# Minibinder substitutions against a Bacillales protein-serine/threonine phosphatase

Target, a protein-serine/threonine phosphatase from Bacillales: MEIAMKSHVGRVRQVNEDYYACVTDLNGRVLAIVADGMGGHQAGDIASRLAVERIVKELRHLDGDLEAEDVREQLMNAVLLANKEVYEYATEHPECSGMGTTVVAALFDQSSVITAHIGDSRLYFYNQDGLVMKTEDHSLVNELVKSGQITAEEASVHPHRNVIMRSLGTEPDVLIDLGQFEWSEGDVVLICSDGLSNKVSHPSIEETLQKQISLQAKVDGLVQEALDAGGEDNITLVAVRNTLDAGQKEG

Starting minibinder: MLNRVLQIYLKDLEKLIKEGKLKKDPQEIVNFLKRKGIFENFDKKEAIWILYRILAKLFELKKEGIKVSEKFIKAVLKIIDEVIKEF

The predicted pose of the binder on its target:
């Protein structure tokens, strides 16, 4: 599989509280994670780092022969353990009270993508049919739209549009959204923090992914586009392209 | 501290909703918040943060299939907006 990654503190923030990982040696699978940390006194960078490191640790020995249902369960359990660790850390360190992080974690094999997410970081899927967002933001305004209390148009200008309703580590129990979809050779998954998605529109992301350039150049270009649009937040991207491991073919 | 107090409030709210003790009147969620002393015991930022976490709990319970009145959600949002306006 082809991997591209970039994280940038942005033009305004002094600390990068995003964290990410991509692990390519999981018995025929790849693990990609993006976490967007939050909390005062740089507690957000502790939260995102602890979450990502715990998930990687729990999945390091993932059995390559597991069925998809068992892989989903192990991913879910890894995220639950990460939630517990961040929550307990904040309890033991009062300066970190209220810290938490978003998380998007994805496990890739040649035919499928298994996902877990909490918060408003996103996973996009790109194939010949275009770009689709596979996650739903755990935001106040998204909950209000889903419940029919406001329209999608009202959500974009809502006074509370930046409020998230779920994060990892802020409560002892957390509800995790699990997903699964099929993907094929040439398809791309893009995982990002909201520093990208708040600045670069869905059509602009799609346009960049369509270009005939390397995956890393696409990721670099998207980060630069977010910086050019203000760069107010930390910006983190991990992209994975489905490729044949033994079948590298020259045109 | 704030996280521990919040968990107590969320547990109490969840219990009342599941037992059907917060009926249909949006004033009942307002009365719950007053009984907890949110506006007496916490500063403005803390109170707003607690109110957002209460909204998150209400949406979580709805997703679990528990009937949560939309009027409760609107009442909490109205309170948040009123608190924000006072600065």
């Amino acid at each position: 599989m082809e991997i591209a990654m970039k994280s940038h503190v942005g033009r305004v923030r002094q600390v990068n509280e995003d964290y990410y990982a991509c692990v390519t040696d999981l018995n025929g699978r790849v693990l990609a994670i993006v976490a967007d940390g939050m909390g005062g006194h740089q507690a957000g960078d502790i939260a995102s780092r602890l979450a990502v490191e715990r998930i990687v640790k729990e999945l390091r020995h993932l059995d390559g022969d597991l069925e998809a249902e068992d892989v989903r369960e192990q991913l879910m359990n890894a995220v639950l353990l990460a939630n517990k660790e961040v929550y307990e850390y904040a309890t033991e360190h009062p300066e970190c009270s209220g810290m938490g992080t978003t998380v998007v974690a994805a496990l890739f094999d040649q035919s499928s993508v298994i996902t877990a997410h909490i918060g408003d970081s996103r996973l996009y899927f790109y194939n010949q049919d275009g770009l689709v967002m596979k996650t739903e933001d755990h935001s106040l305004v998204n909950e209000l739209v889903k419940s029919g209390q406001i329209t999608a148009e009202e959500a974009s200008v809502h006074p509370h549009r930046n409020v998230i309703m779920r994060s990892l580590g802020t409560e002892p129990d957390v509800l995790i959204d699990l997903g699964q979809f099929e993907w094929s050779e040439g398809d791309v998954v893009l995982i990002c923090s909201d520093g990208l998605s708040n600045k670069v529109s869905h059509p602009s992301i799609e346009e960049t992914l369509q270009k005939q350039i390397s995956l890393q150049a696409k990721v670099d270009g998207l980060v630069q586009e977010a910086l050019d649009a203000g760069g107010e937040d930390n910006i983190t991207l991990v992209a994975v392209r489905n490729t044949l491991d033994a079948g590298q073919k020259e045109g | 501290m704030l996280n521990r107090v919040l968990q107590i409030y969320l547990k109490d709210l969840e219990k009342l909703i599941k037992e059907g003790k917060l009926k249909k009147d949006p004033q009942e969620i307002v009365n719950f918040l007053k009984r907890k002393g949110i506006f007496e015991n916490f500063d403005k930022k803390e109170a707003i943060w607690i109110l957002y976490r209460i909204l998150a709990k209400l949406f979580e319970l709805k997703k679990e299939g528990i009937k949560v009145s939309e009027k409760f959600i609107k009442a909490v949002l109205k309170i948040i907006d009123e608190v924000i306006k006072e600065f």

All structures and effects on binding described here were computed with a model, not measured.

## Helix 3 and the patch around target Met165

The first candidate, L55F+F59I+K62R, was predicted to destabilize the complex severely relative to the starting design, which remained the incumbent (the best design so far). Binder Leu55 and Phe59 had both rested against target Leu140 and Met165, with Phe59 also reaching Glu143, while binder Lys62 only grazed target Ser147. The model could not place the candidate reliably. Moving the aromatic ring from position 59 to 55 may have spoiled the hydrophobic fit.

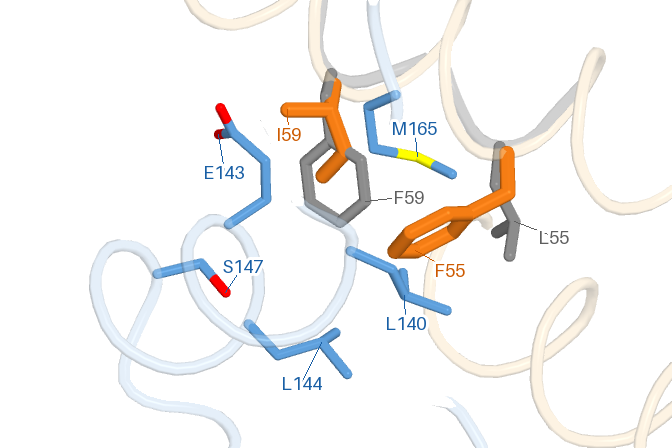
F59I and L55F laid onto the starting pose near target Leu140, Glu143 and Met165, with old side chains gray, new ones orange and target residues blue. Here and below, any dashes link polar atoms that lie close in one sampled model; some don't hold up in repeat predictions, and the text doesn't count them.

Y52M+R53W+F59Y was also far less likely to bind, by the model, and had no dependable docking position. Binder Tyr52 had touched target Leu140, His160 and Val163 and hydrogen-bonded to His160, a bond that methionine is poorly equipped to replace. Binder Arg53 had bonded to the backbone of target Ile164, which a rigid tryptophan might not reach. Tyr59 also added a hydroxyl beside a largely nonpolar patch. Any of these could have been responsible.

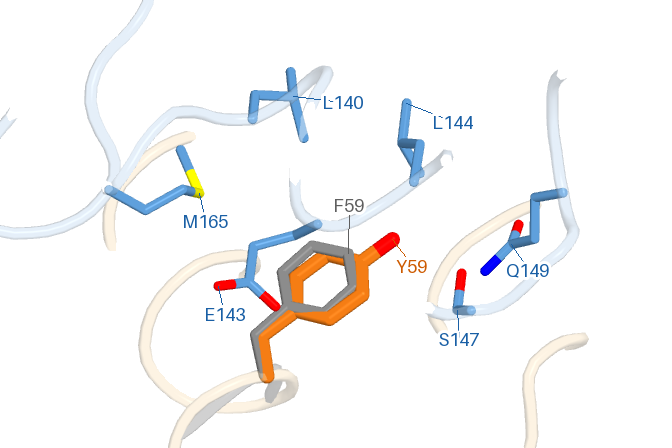
F59Y laid onto the starting pose near target Leu140, Glu143, Leu144 and Met165.

## The flanks at target Pro172 and Asp173

Q7D+A56N+D81E was predicted to be very damaging. In the incumbent, binder Gln7 on helix 1 lay against target Pro172, binder Ala56 against target Met165, and binder Asp81 on helix 4 hydrogen-bonded to target His160. With the candidate's placement uncertain, the causes could only be inferred: Asp7 may have brought negative charge near target Glu171, Asn56 may have crowded the methionine, and Glu81 may have overshot the histidine.

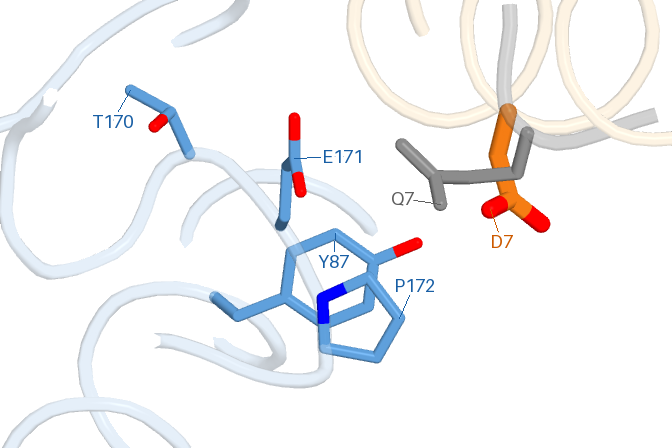
Q7D beside target Tyr87, Thr170, Glu171 and Pro172.

The model predicted that E60R+E86N would stabilize the complex greatly, and it became the incumbent. Binder Glu60 had sat close to the like charge of target Glu171. Arg60 instead formed a salt bridge with target Asp173 and lay along Leu175, and binder Arg4 gained contact with target Thr91. Position 86 had no lasting target contact before or after. Trading repulsion for attraction at position 60 was the likelier explanation, although the two substitutions were never separated.

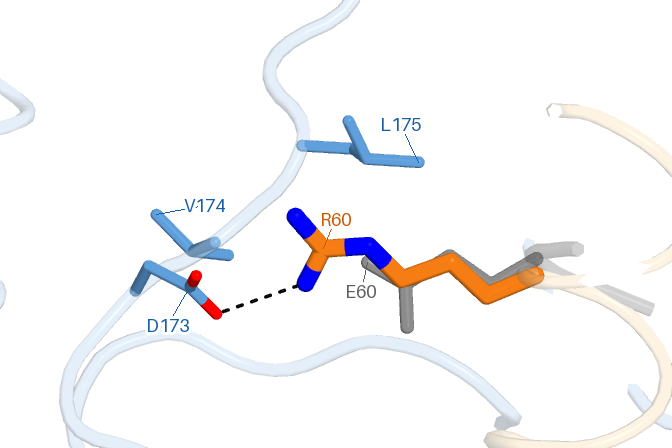
E60R beside target Asp173, Val174 and Leu175.

## From target Gln149 across to Glu171

R4K+E70L+K74F was predicted to be tolerated, with no clear gain, and was not kept. Binder Lys4 touched target Thr91 as arginine had. On helix 4, Phe74 took over the lysine's contact with target Gln149, while position 70 went from brushing target Ser147 to brushing Gln149. Extra hydrophobic surface apparently offered little at this polar rim.

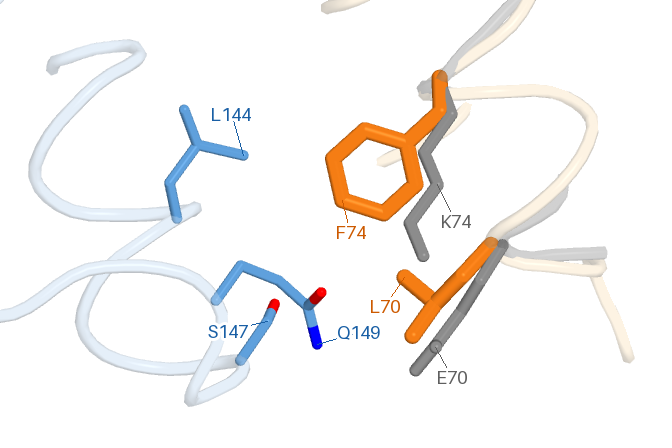
K74F and E70L near target Leu144, Ser147 and Gln149.

By the model, Q7V+R53K+F59D was much less likely to bind than the incumbent, which stayed. No trustworthy arrangement emerged. Binder Gln7 had touched target Pro172, and Arg53 in this incumbent bonded to the backbone of target Met165. Lysine offers fewer ways to donate such a bond. Asp59 replaced the ring that had covered target Leu140, Glu143 and Met165, and putting a carboxylate among nonpolar side chains and beside a glutamate would plausibly be costly.

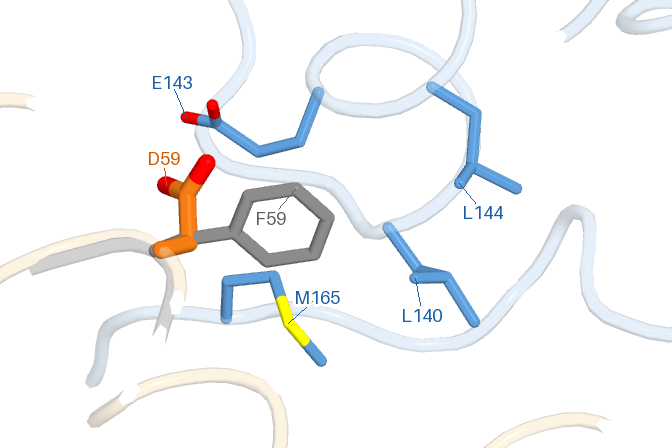
F59D laid onto the incumbent's pose near target Leu140, Glu143, Leu144 and Met165.

L55I+K57R+E70N was predicted to be advantageous and became the new incumbent, retaining Arg60 and Asn86. The contact at binder position 55 shifted from target Leu140 to Met165. Binder Lys57 had lacked a steady partner, whereas Arg57 formed a salt bridge with target Glu171. Binder Glu70 had only skimmed target Ser147, but Asn70 settled against target Gln149 and hydrogen-bonded to it. Arginine's reach and the pairing of two amides both made chemical sense, though no single substitution could be credited.

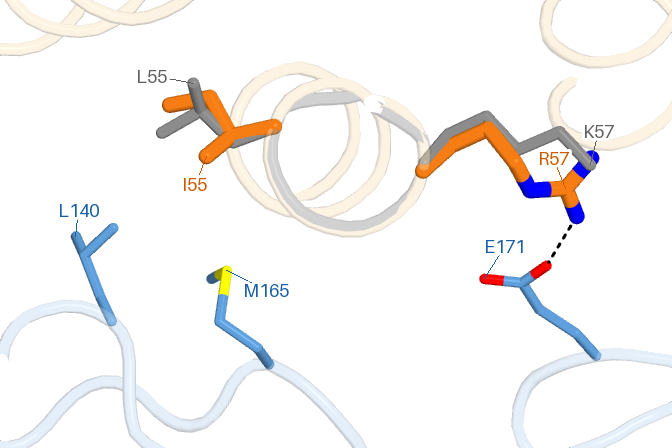
L55I and K57R beside target Leu140, Met165 and Glu171.

## The edges at target Thr91 and His160

R4K+K11D+I80V left the predicted stability essentially unchanged, so the incumbent stood. Binder Lys4 met target Thr91 more fully than Arg4 had, and binder Val80 did likewise at target His160 compared with Ile80. Position 11 had no persistent target contact with either charge. These small adjustments at the margin seemed to matter little.

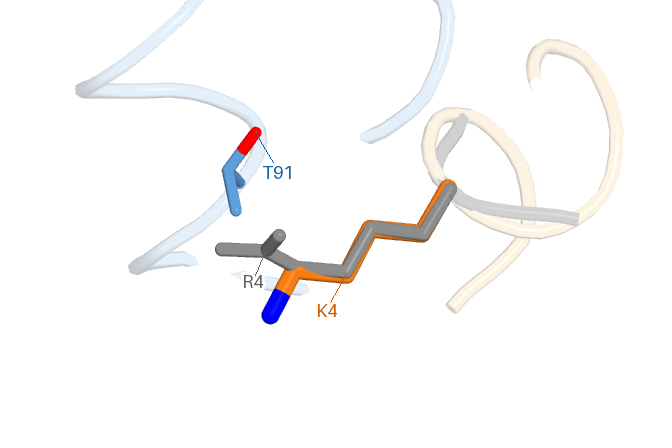
R4K beside target Thr91.

R4K+I80V+I84K was likewise predicted to be neutral and was set aside. Binder Val80 again leaned on target His160, but this time Lys4 only brushed target Thr91, as the arginine did. Binder position 84 stayed at the fringe of His160 whether hydrophobic or charged. Binder Tyr52 picked up contact with target Leu140, to no evident benefit.

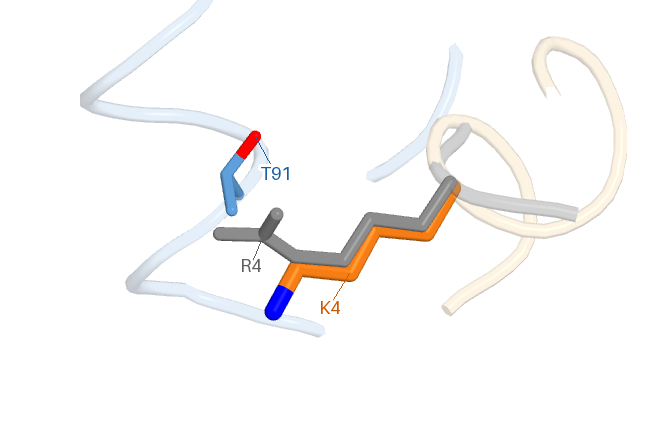
R4K and the neighboring target residue Thr91.

## Helices 1 and 3 along the target's loops

Q7Y+Y52L was predicted to destabilize the complex and was not adopted. Binder Gln7 had lain against target Glu171 and Pro172, whereas Tyr7 met Pro172 and Asp173. Binder Leu52 kept the contact with target Val163 but lost both the packing and the hydrogen bond that tyrosine made with His160.

Elsewhere, binder Asn3 lost its bond to target Ser97, and binder Ile55 and Arg60 lost contact with target Met165 and Leu175, respectively. A new salt bridge from binder Arg57 to target Asp173 evidently did not compensate. The scattered losses suggested a small shift of the whole binder.

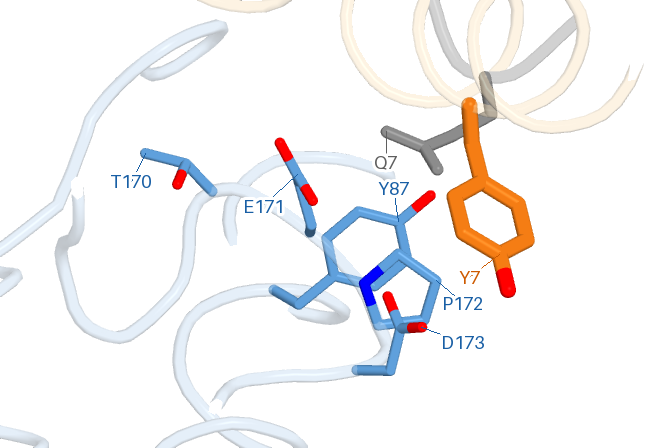
Q7Y among target Tyr87, Glu171, Pro172 and Asp173.

The model rated W49L+R53K+R60D as severely damaging, and the incumbent held. The candidate had no well-defined bound position. Binder Trp49 had lain over target Gly98, where the lack of a side chain lets a flat ring approach the backbone. Binder Arg53 had bonded to the backbone of target Ile164 and Met165. At position 60, aspartate would face target Asp173 with repulsion in place of a salt bridge and was probably too short to reach Leu175.

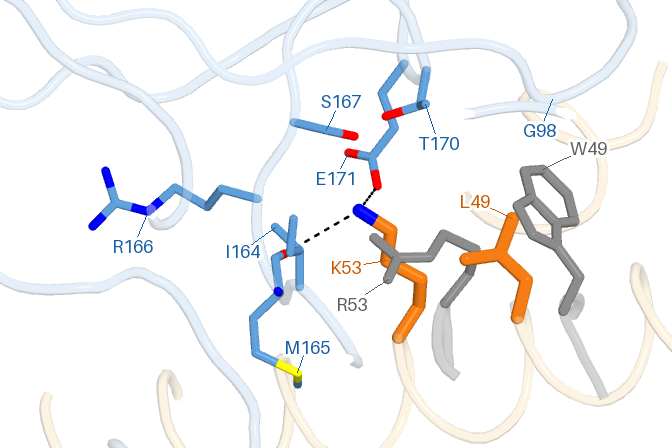
R53K and W49L near target Gly98, Ile164 and Met165.

N3H+A56E+K62R was less likely to bind, by the model, and was discarded. Binder Asn3 had touched target Tyr87 and hydrogen-bonded to Ser97 and the Gly98 backbone. His3 spread onto target Ala90 and Thr170 and kept the Gly98 bond, but lost the one to Ser97. Binder Glu56 still touched target Met165, as alanine had, but brought like charge near Glu171. Binder Arg62 stayed peripheral, skimming target Ser147 and Gln149.

Binder Trp49 gained a bond to the target Gly98 backbone and Tyr52 reached target Met165, while Arg53 lost its bond to the Met165 backbone. The lost bonds and added repulsion may have outweighed the broader contact.

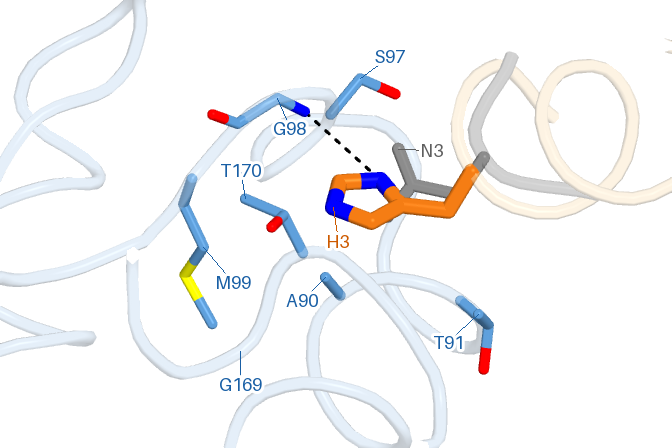
N3H among target Ala90, Ser97, Gly98 and Thr170.

For N3F+L10H+R60Y the prediction was strong destabilization, leaving the incumbent in place. Binder Phe3 covered the same target residues as His3 had, but made neither the Ser97 nor the Gly98 hydrogen bond. Binder His10 pressed closer to target Glu171 than leucine had. Binder Tyr60 kept contact with target Leu175, but offered Asp173 only a neutral hydrogen bond in place of the salt bridge.

Binder Gln7 gained a hydrogen bond to target Tyr87, and binder Arg53 and Arg57 gained salt bridges to target Glu171 and Asp173, respectively. The contacts therefore did not fully explain so large a decline, though the polar losses at positions 3 and 60 were plausible contributors.

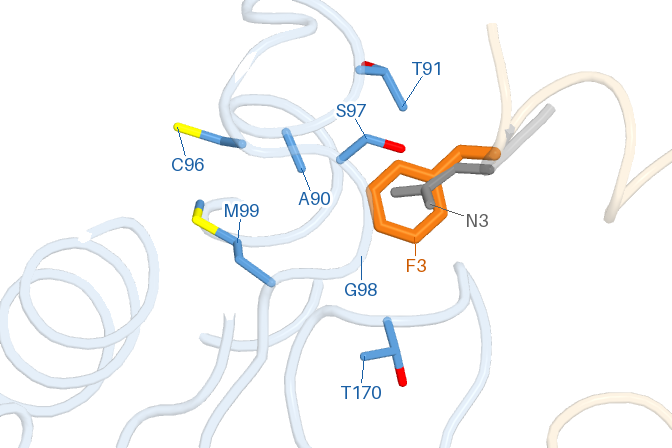
N3F among target Ala90, Ser97, Gly98 and Thr170.

## The rim at target His160 and the loops at Ser97 and Asp173

V5T+I84K was predicted to make no appreciable difference and was not carried forward. Binder position 5 had no stable target contact as valine or threonine, and Lys84, like the isoleucine, only grazed target His160. Binder Tyr52 and Ile80 gained contact with target Leu140 and His160, respectively, without changing the verdict.

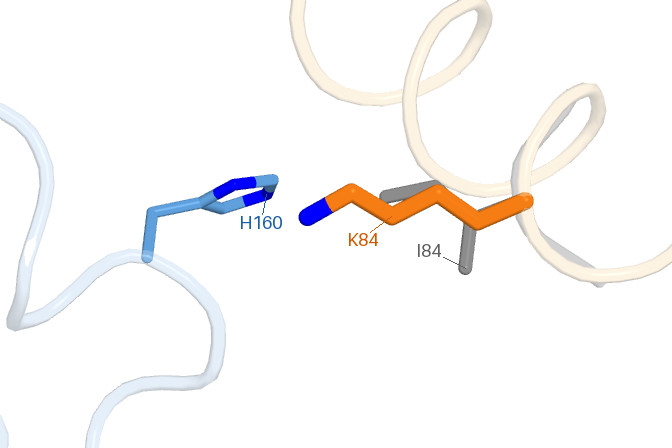
I84K beside target His160.

N3E+R57K+R60E made binding far less likely, by the model, and did not displace the incumbent. The candidate could not be docked with any certainty. It replaced the neutral amide at binder position 3, which had bonded to target Ser97 and Gly98, with a carboxylate that cannot donate hydrogen bonds. It also removed the binder arginines paired with target Glu171 and Asp173. The starting design had docked with both Lys57 and Glu60, so those reversions alone might not explain the collapse.

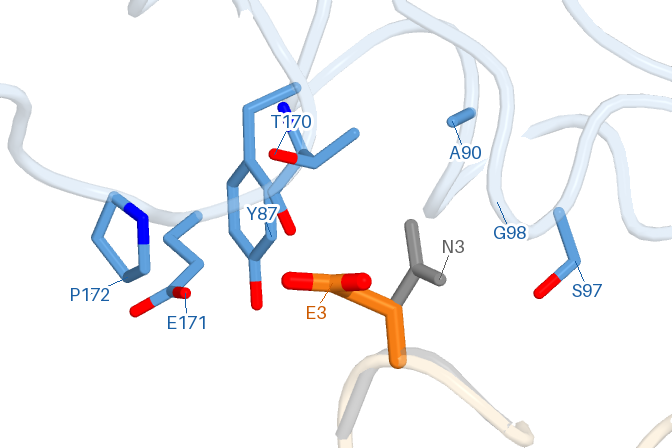
N3E laid onto the incumbent's pose near target Tyr87, Ser97, Gly98 and Glu171.

## What this target wants from a binder

The best design overall carried L55I+K57R+R60 with Asn70 and Asn86, or in full, L55I+K57R+E60R+E70N+E86N relative to the start. It was predicted to bind far better than the starting design, with a confidently modelled interface.

Final sequence: MLNRVLQIYLKDLEKLIKEGKLKKDPQEIVNFLKRKGIFENFDKKEAIWILYRIIARLFRLKKEGIKVSNKFIKAVLKIIDEVIKNF

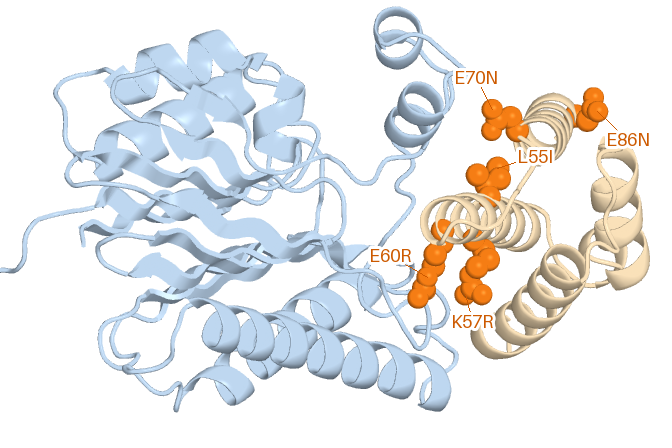
The final complex, with the target pale blue, the binder pale orange and the side chains that differ from the start shown as orange spheres.

The predictions favored a hydrophobic center on helix 3, with binder Ile55, a small Ala56 and Phe59 against target Met165, and Phe59 also reaching Glu143 and Leu144. Beside it, they favored binder arginines at 57 and 60 to meet target Glu171 and Asp173.

Hydrogen bonds surrounded this center in the preferred design: binder Asn3 to target Ser97 and Gly98, Tyr52 and Asp81 to target His160, Arg53 to the target backbone at Ile164 and Met165, and Asn70 to target Gln149. Binder Gln7, Trp49 and Leu77 added contact with target Pro172, Gly98 and Leu144, respectively. Binder positions 4, 5, 11, 74, 80 and 84 accepted the substitutions tried.

The predictions disfavored candidates that put acidic side chains near the target's Glu171 and Asp173 loop, replaced binder Tyr52, Arg53 or Phe59, or traded the hydrogen bonds of binder Asn3 for bulk. Because every candidate combined substitutions, these preferences were inferences from groups of changes.